# Ranking nanobody variants against a DUF4286 protein

The target is a DUF4286 domain-containing protein from Bacteroidota.

Target sequence: MSKILYNVTVKIDHDVHEDWLRWMRRVHIPAIMETGMFIEHRISRLLGTDESDGFTYSIQYLSPNMTTYQLYQEKHAYLLQKDHQDRYKGKFVAFRTLMKVL

Starting nanobody, numbered sequentially rather than by an antibody scheme: EVQLVESGGGLVQPGGSLRLSCAASGFEFDYYAMSWVRQAPGKGLEWVATILSSGRGSDYVDSVKGRFTISRDNAKKSLYLQMNSLRAEDTAVYYCAKGPARANLGGYRGQGTLVTVSS

Predicted complex (target, then binder):
Amino acid sequence: MSKILYNVTVKIDHDVHEDWLRWMRRVHIPAIMETGMFIEHRISRLLGTDESDGFTYSIQYLSPNMTTYQLYQEKHAYLLQKDHQDRYKGKFVAFRTLMKVL
Amino acid sequence: EVQLVESGGGLVQPGGSLRLSCAASGFEFDYYAMSWVRQAPGKGLEWVATILSSGRGSDYVDSVKGRFTISRDNAKKSLYLQMNSLRAEDTAVYYCAKGPARANLGGYRGQGTLVTVSS
Repeated sequence: MSKILYNVTVKIDHDVHEDWLRWMRRVHIPAIMETGMFIEHRISRLLGTDESDGFTYSIQYLSPNMTTYQLYQEKHAYLLQKDHQDRYKGKFVAFRTLMKVL
Repeated sequence: EVQLVESGGGLVQPGGSLRLSCAASGFEFDYYAMSWVRQAPGKGLEWVATILSSGRGSDYVDSVKGRFTISRDNAKKSLYLQMNSLRAEDTAVYYCAKGPARANLGGYRGQGTLVTVSS
């Protein structure tokens, strides 16, 4: 079974960036990992992007297969995404990419 | 050091109400979703409810929907559970838990408060 790489790209406004990165690393990413649906994660800052109105990060979560990823979406994703949305509403944009690991 | 102290448990008749409280310290309370979990006599832990860090979103196990209300006061670093229309099957030790707890019931929690629903 091919592993699934779930990538979330976030552009975060400058004025909340330090708080957002601290919260992501201490609270949000651990909460996603504690669902048990992902075996690895990585957070990276994108280079070479327009940074005039924010910084851009990629947060990648590796799921062991599509079935496990779909279970995450069904059981956990809504509340976890809402937690982020409520905290940073109007201060970020996000884009999600789902990839099969070859 | 993270501390969670539950209170408000007791003996109540079926159909009655109780309000549980949890005083939190030792961490940035407004950063975390908070949960209630419970353990009935002789049974494992069961997730009851979660409230988001903002207080503007919550979810409940089906058996308590419409009867229980989770709330929080971030200024007082406190978590609450209003329990109405109590039933015998709600008898349990109730624990305040840091985080969403739905998938990881073994995470950090307090010592618990006993709720007994009996005639």

All structures and binding effects described here come from computation, and none has been measured in an experiment.

## Step 1: Ala103Ser

Ala103Ser, in CDR3, is predicted to be tolerated, ranking about level with the starting design. The alanine rests against target Thr35. Serine keeps that contact and adds a hydrogen bond to the Thr35 backbone, while binder Asn104 comes to touch target Glu34. The new bond may do little more than replace one made with water. The starting design remains the reference, the best design so far, on which the next variant is built and against which it is compared.

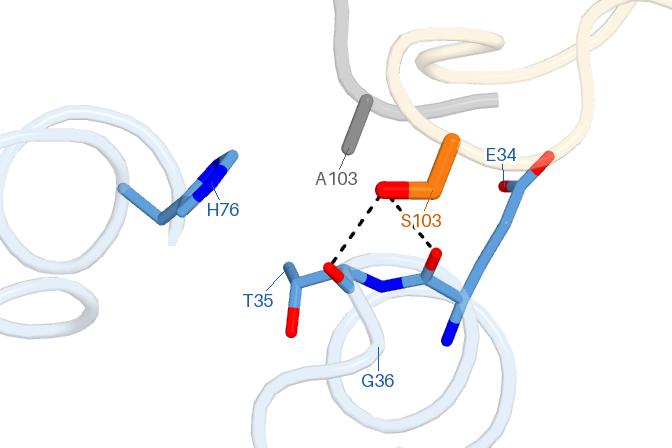
Ala103Ser near target Glu34, Thr35 and His76, with the old side chain in gray, the new one in orange and target residues in blue. Here and below, any dashes link polar atoms that lie close in one sampled model; some don't hold up in repeat predictions, and the text doesn't count them.

## Step 2: Leu52Gly

With Leu52Gly in CDR2, predicted binding is stronger. Leucine lies against Leu79, Lys82 and Asp83 on a target helix, whereas glycine only grazes Asp83. Binder Arg102 gains a hydrogen bond to the backbone of target Lys75, and binder Ser54 loses its bond to target Asp86. A gain from deleting a side chain suggests that leucine crowds the helix, or that the loop benefits from glycine's flexibility. This variant becomes the reference.

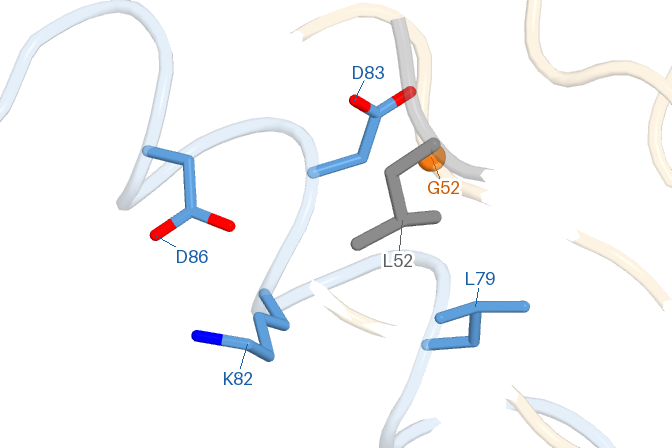
Leu52Gly beside target Leu79, Lys82, Asp83 and Asp86.

## Step 3: Gly57Ser

The CDR2 mutation Gly57Ser is predicted to be advantageous. Glycine makes only glancing contact with target Leu79, Lys82 and Asp86. Serine sits against Lys82 and hydrogen-bonds to Asp86, whose carboxylate is a natural partner for a hydroxyl. Nearby, binder Ser53 gains a hydrogen bond to target Arg87, while binder Arg56 loses one to the Asp86 backbone. A small polar side chain seems to suit this space, and Ser57 joins Gly52 in the reference.

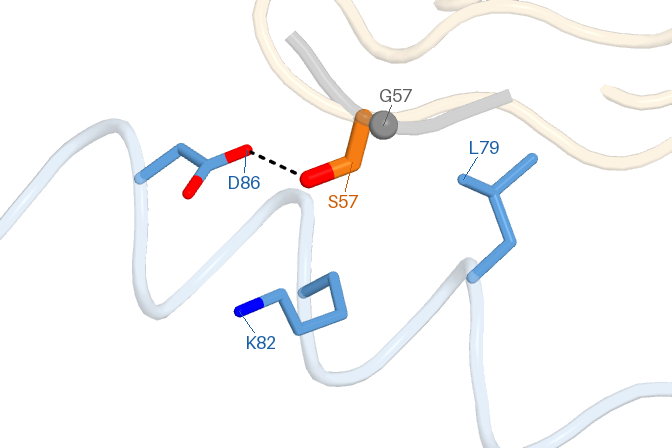
Gly57Ser with target Leu79, Lys82 and Asp86.

## Step 4: Asp59Tyr

Predicted binding is much weaker with Asp59Tyr in CDR2. Aspartate scarcely reaches target Leu79, while tyrosine packs against both Tyr78 and Leu79, and binder Arg56 recovers its bond to the target Asp86 backbone. In the binder's CDR3, however, Pro100 leaves target Ala31, and Arg102 loses its hold on target Lys75 and His76. Making room for the ring may shift the nanobody at that loop's expense. The reference keeps Asp59.

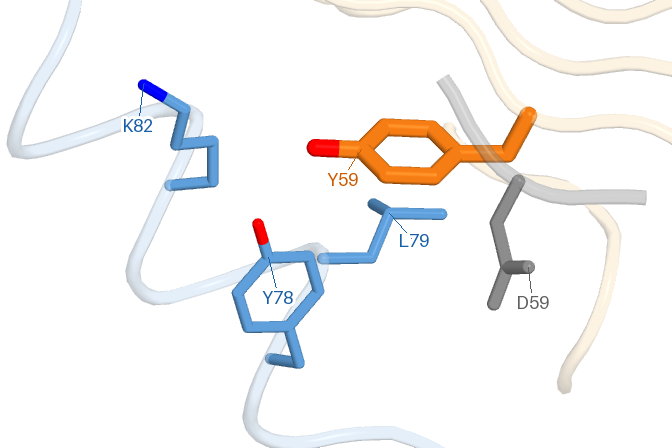
Asp59Tyr next to target Tyr78, Leu79 and Lys82.

## Step 5: Tyr31Asn + Thr50Asn

Tyr31Asn + Thr50Asn, in CDR1 and CDR2 respectively, is predicted to be severely damaging. In the reference, binder Tyr31 hydrogen-bonds to target Asp19 and Arg22, makes a backbone hydrogen bond with Trp23, and lies against Trp23 and Val27. Binder Thr50 touches target Leu79. The variant yields no reliable model of the complex, so its contacts are unknown. Asparagine lacks tyrosine's reach and threonine's methyl group, and either loss could matter. Neither mutation is kept.

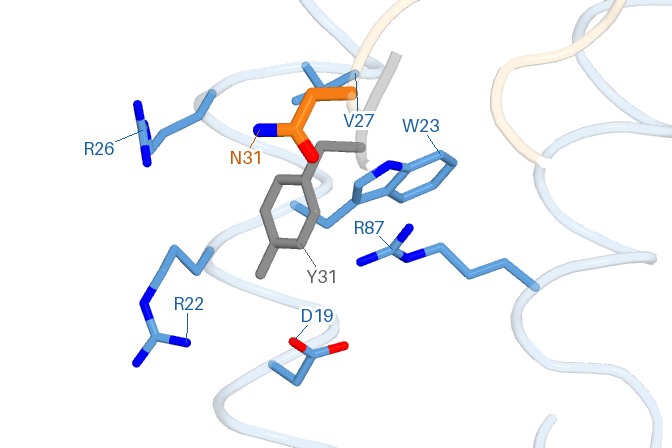
Tyr31Asn among target Asp19, Arg22, Trp23 and Val27.

## Step 6: Ala103Phe

Ala103Phe in CDR3 makes predicted binding weaker. Phenylalanine contacts target His76 in place of Thr35, while binder Arg102 loses its packing against His76 and binder Pro100 comes away from target Ala31. Since alanine and serine both fit beside Thr35, the ring is probably too bulky for that spot and rearranges the loop. Ala103 stays.

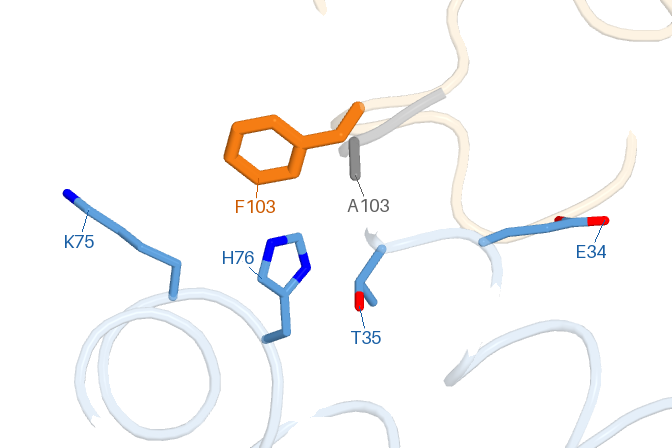
Ala103Phe with target Glu34, Thr35, Lys75 and His76.

## Step 7: Thr50Arg

Thr50Arg, in CDR2, is predicted to be highly damaging. Arginine keeps threonine's contact with target Leu79 and adds a salt bridge to target Asp83. Yet the CDR3 losses of step 4 recur: binder Pro100 parts from target Ala31, and binder Arg102 from target Lys75 and His76. The long side chain appears to reseat the nanobody at a cost the salt bridge cannot repay. The reference is unchanged.

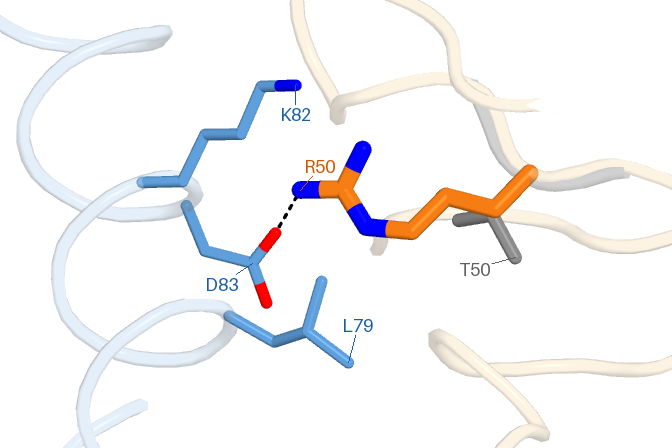
Thr50Arg near target Leu79, Lys82 and Asp83, with the old binder overlaid on the new pose.

## Step 8: Tyr31Leu + Tyr32Arg

For the CDR1 pair Tyr31Leu + Tyr32Arg, predicted binding is far weaker. Leucine retains the packing and backbone hydrogen bond with target Trp23, but loses the bonds to Asp19 and Arg22 and the contact with Val27. Binder Arg32 touches target Val27 as the tyrosine does, but brings a positive charge close to target Arg26. Lost bonds and repulsion are both plausible causes, and this step cannot separate them. Both tyrosines remain in the reference.

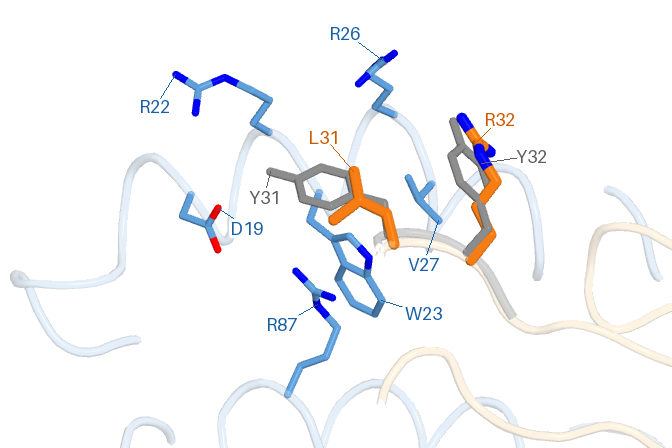
Tyr31Leu + Tyr32Arg facing target Asp19, Arg22, Trp23, Arg26 and Val27.

## Step 9: Thr50Leu

Thr50Leu in CDR2 leaves predicted binding much weaker. Leucine meets target Leu79 just as threonine does, and binder Asp59 now packs there too, so the contacts do not explain the drop. Taken with the arginine variant, the result suggests that position 50 needs threonine's compact shape or its hydroxyl. Thr50 is retained.

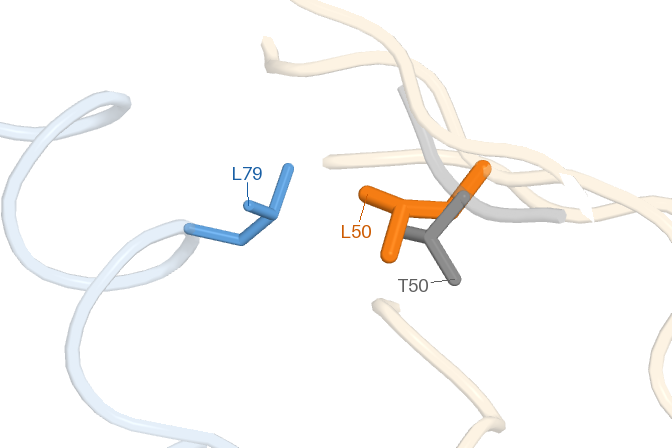
Thr50Leu beside target Leu79.

## Step 10: Gly52Lys

Gly52Lys in CDR2 is predicted to be very damaging. Glycine only brushes target Leu79 and Asp83, and the lysine variant cannot be placed on the target with confidence. Lysine could in principle pair with Asp83, but it would also need room, and target Lys82 carries the same charge. Crowding would account for both this result and glycine's advantage over leucine. The reference keeps Gly52.

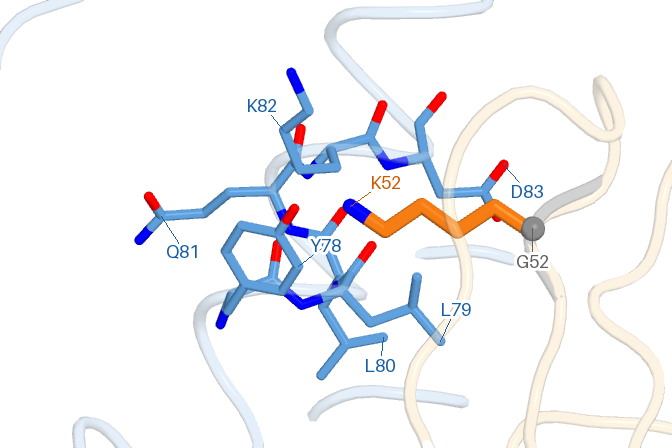
Gly52Lys overlaid on the earlier design's pose, near target Leu79, Lys82 and Asp83.

## Step 11: Asp30Pro

Predicted binding is essentially unchanged by Asp30Pro in CDR1. Both residues make a backbone hydrogen bond to target Arg87, which may be why such different side chains serve equally well. Binder Tyr31 loses its contact with target Val27 without an evident penalty. The mutation is not carried forward.

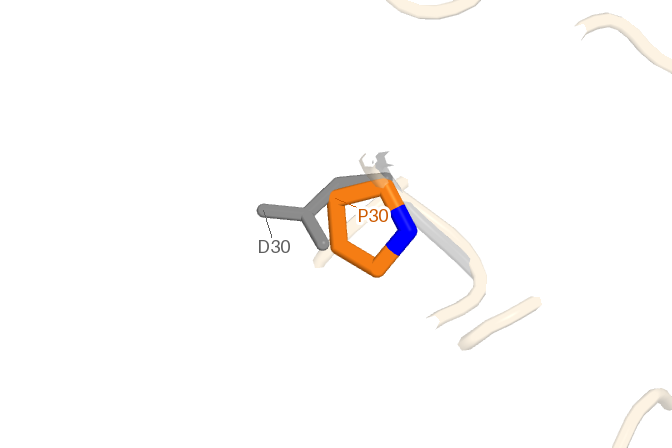
Asp30Pro, with no target residue near enough to be drawn.

## Step 12: Tyr31Gln

With Tyr31Gln in CDR1, predicted binding is far weaker. Glutamine preserves the packing and backbone bond with target Trp23 and forms a hydrogen bond to target Arg87, while binder Ser53 loses its own bond to that arginine. The bonds to target Asp19 and Arg22 disappear, as does the Val27 contact. Because step 11 gives up that last contact harmlessly, the lost hydrogen bonds and the missing ring are the likelier causes. Tyr31 stays.

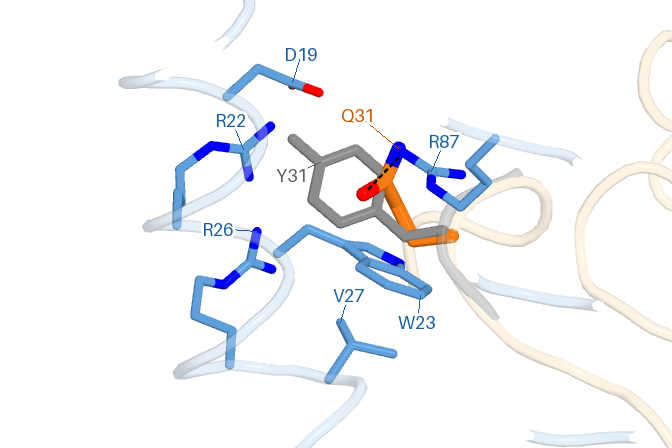
Tyr31Gln among target Asp19, Arg22, Trp23, Val27 and Arg87.

## Step 13: Ser57Thr

Ser57Thr in CDR2 is predicted to be tolerated. Threonine keeps serine's contact with target Lys82 and its hydrogen bond to Asp86, and also reaches target Tyr78. The hydroxyl that both residues have, and glycine lacks, seems to be the useful feature, with the extra methyl adding little. The reference retains Ser57.

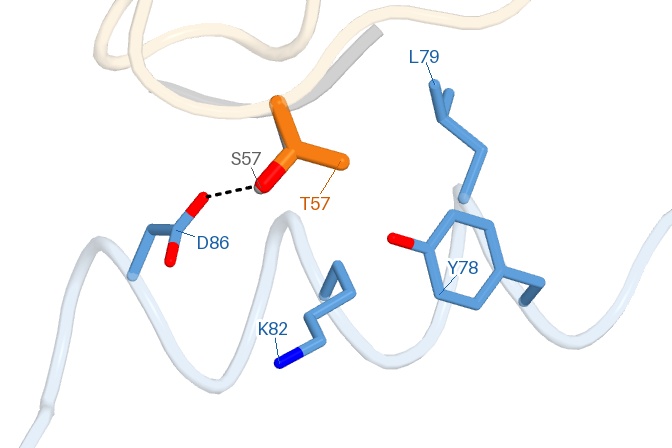
Ser57Thr with target Tyr78, Leu79, Lys82 and Asp86.

## Step 14: Gly52Arg + Arg102Leu

Gly52Arg + Arg102Leu, spanning CDR2 and CDR3, gives much weaker predicted binding. In the reference, Gly52 skims target Leu79 and Asp83, while Arg102 lies along target Lys75 and His76 and hydrogen-bonds to the Lys75 backbone. No trustworthy bound arrangement emerges for the variant. Arginine at 52 may crowd the helix, and a leucine side chain at 102 cannot donate a hydrogen bond, but their shares of the loss are unknown. Both mutations are dropped.

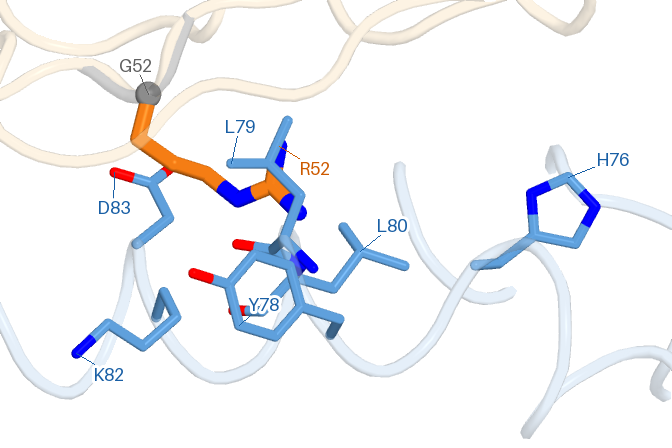
Gly52Arg superimposed on the earlier design's pose, near target Leu79, Lys82 and Asp83.

## Step 15: Arg56His

Arg56His in CDR2 leaves predicted binding about the same. Histidine rests against target Asp86, as arginine does. Since histidine is shorter and mostly uncharged at neutral pH, this position appears not to need a full positive charge, despite its acidic neighbor. Arg56 remains in the reference.

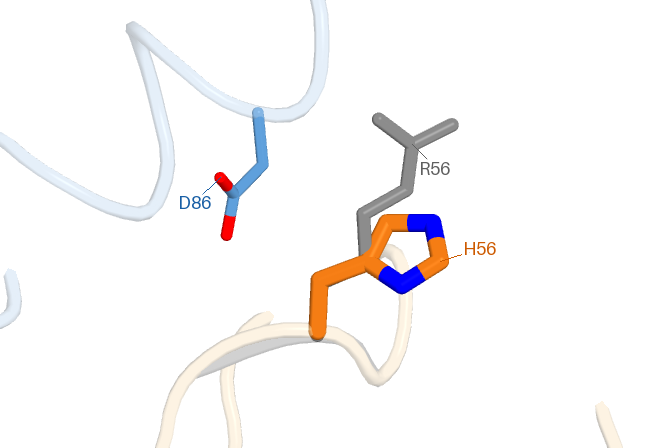
Arg56His next to target Asp86.

## Step 16: Ser54Thr + Arg56Ser

The CDR2 pair Ser54Thr + Arg56Ser is predicted to be tolerated. Binder Ser54 has only marginal contact with target Asp83 and Asp86, whereas threonine packs against Asp86 and Arg87. Serine at 56 maintains arginine's contact with Asp86. The two mutations may each be neutral, or their effects may cancel. The reference does not change.

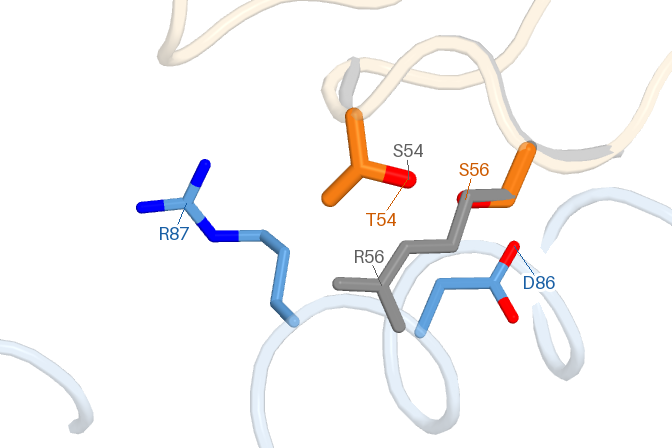
Ser54Thr + Arg56Ser beside target Asp86 and Arg87.

## Step 17: Ser53Arg + Arg56Trp

Predicted binding is much weaker for Ser53Arg + Arg56Trp in CDR2. Binder Ser53 normally bonds to target Asp83 through both backbone and side chain, and also to target Arg87, while binder Arg56 touches target Asp86. The variant's placement is too uncertain for contacts to be assigned. Arginine at 53 could break that close network and repel Arg87, though the bulky tryptophan may also contribute. Neither is adopted.

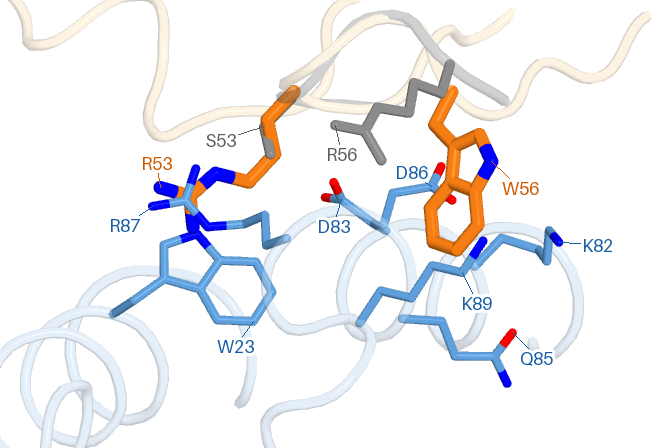
Ser53Arg + Arg56Trp laid over the earlier design's pose, with target Trp23, Asp83, Asp86 and Arg87.

## Step 18: Ala33Gln + Ser54Thr

Ala33Gln + Ser54Thr, in CDR1 and CDR2, is predicted to be advantageous. Alanine hardly reaches target Asp83, while the longer glutamine lies against both Leu79 and Asp83. Threonine again replaces serine's light contacts with packing against target Asp86 and Arg87. Both appear to fill space along the helix. Step 16 hints that glutamine matters more, but neither mutation is tested alone, so the gain belongs to the pair. Both enter the reference.

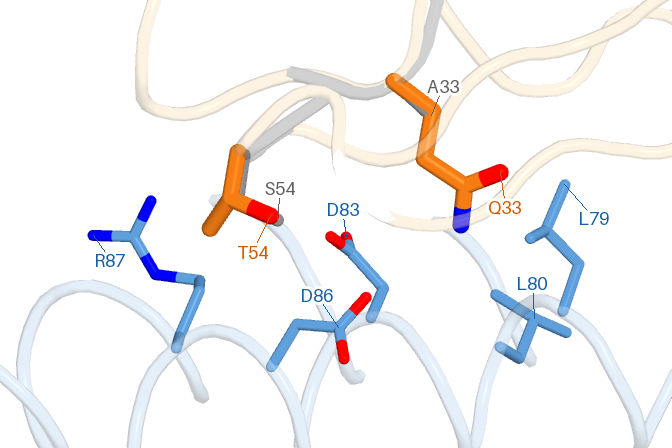
Ala33Gln + Ser54Thr along target Leu79, Asp83, Asp86 and Arg87.

## Step 19: Tyr31Asn + Ser53Ala

Tyr31Asn + Ser53Ala, in CDR1 and CDR2, is predicted to be severely damaging. In the reference, Tyr31 bonds to target Asp19, Arg22 and Trp23 and packs against Trp23, Val27 and Arg87, while Ser53 bonds to target Asp83 and Arg87. The variant gives no dependable complex. Removing the phenol ring and the serine hydroxyl plausibly loosens both attachments, although the separate effects are unresolved. The reference stands.

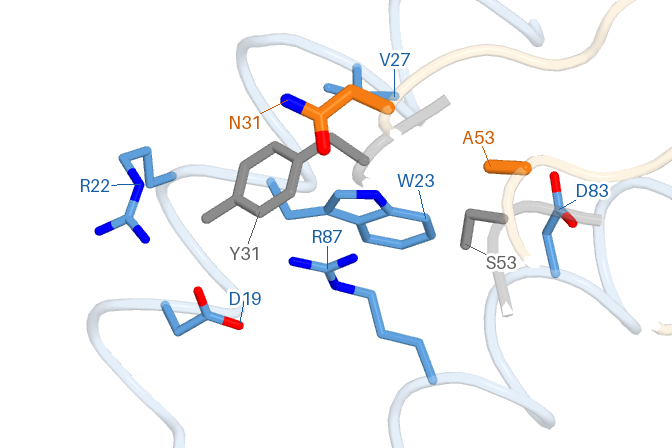
Tyr31Asn + Ser53Ala with target Asp19, Arg22, Trp23, Val27, Asp83 and Arg87.

## The highest-ranked design

The best design overall is the step 18 variant, carrying Ala33Gln + Leu52Gly + Ser54Thr + Gly57Ser. Its predicted binding is far stronger than that of the starting design, and its interface is modeled with confidence.

Final sequence: EVQLVESGGGLVQPGGSLRLSCAASGFEFDYYQMSWVRQAPGKGLEWVATIGSTGRSSDYVDSVKGRFTISRDNAKKSLYLQMNSLRAEDTAVYYCAKGPARANLGGYRGQGTLVTVSS

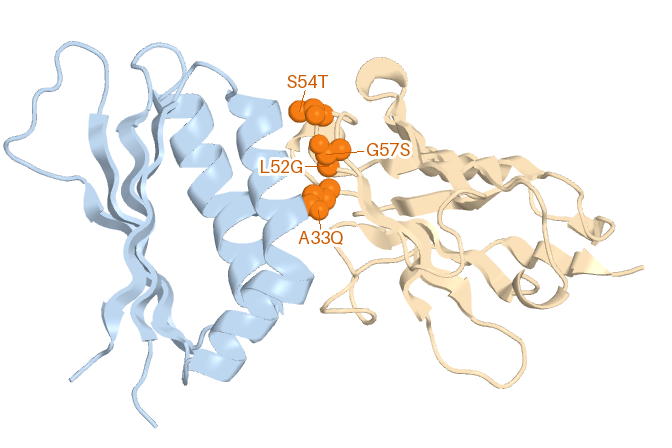
The whole final complex, with the target in pale blue, the binder in pale orange and the side chains that differ from the start as orange spheres.

## What this target wants from a binder

The predictions favor a binder that holds two helical stretches of the target at once. On the stretch from Asp19 to Thr35, they favor tyrosine at binder position 31, which combines packing against target Trp23 with hydrogen bonds to Asp19 and Arg22. Binder Glu28, never varied here, forms salt bridges with target Arg22 and Arg26, and binder Tyr32 covers target Val27.

On the stretch from Lys75 to Arg87, they mostly favor small binder residues: threonine at 50, glycine at 52, and serine or threonine at 57 to bond with target Asp86. Binder Ser53 links target Asp83 and Arg87 and appears important, though it is only changed in pairs. Glutamine at 33 and threonine at 54 are favored together. In CDR3, Pro100 meets target Ala31, Arg102 holds target Lys75 and His76, and alanine or serine at 103 fits beside target Thr35. Binder positions 30 and 56 accept some variation.

The predictions disfavor replacing binder Tyr31, putting long side chains at 50 or 52, and adding aromatic bulk at 59 or 103. A positive charge near target Arg26 is also suspect. Even a new salt bridge or aromatic contact is disfavored here when it comes with the loss of existing CDR3 contacts.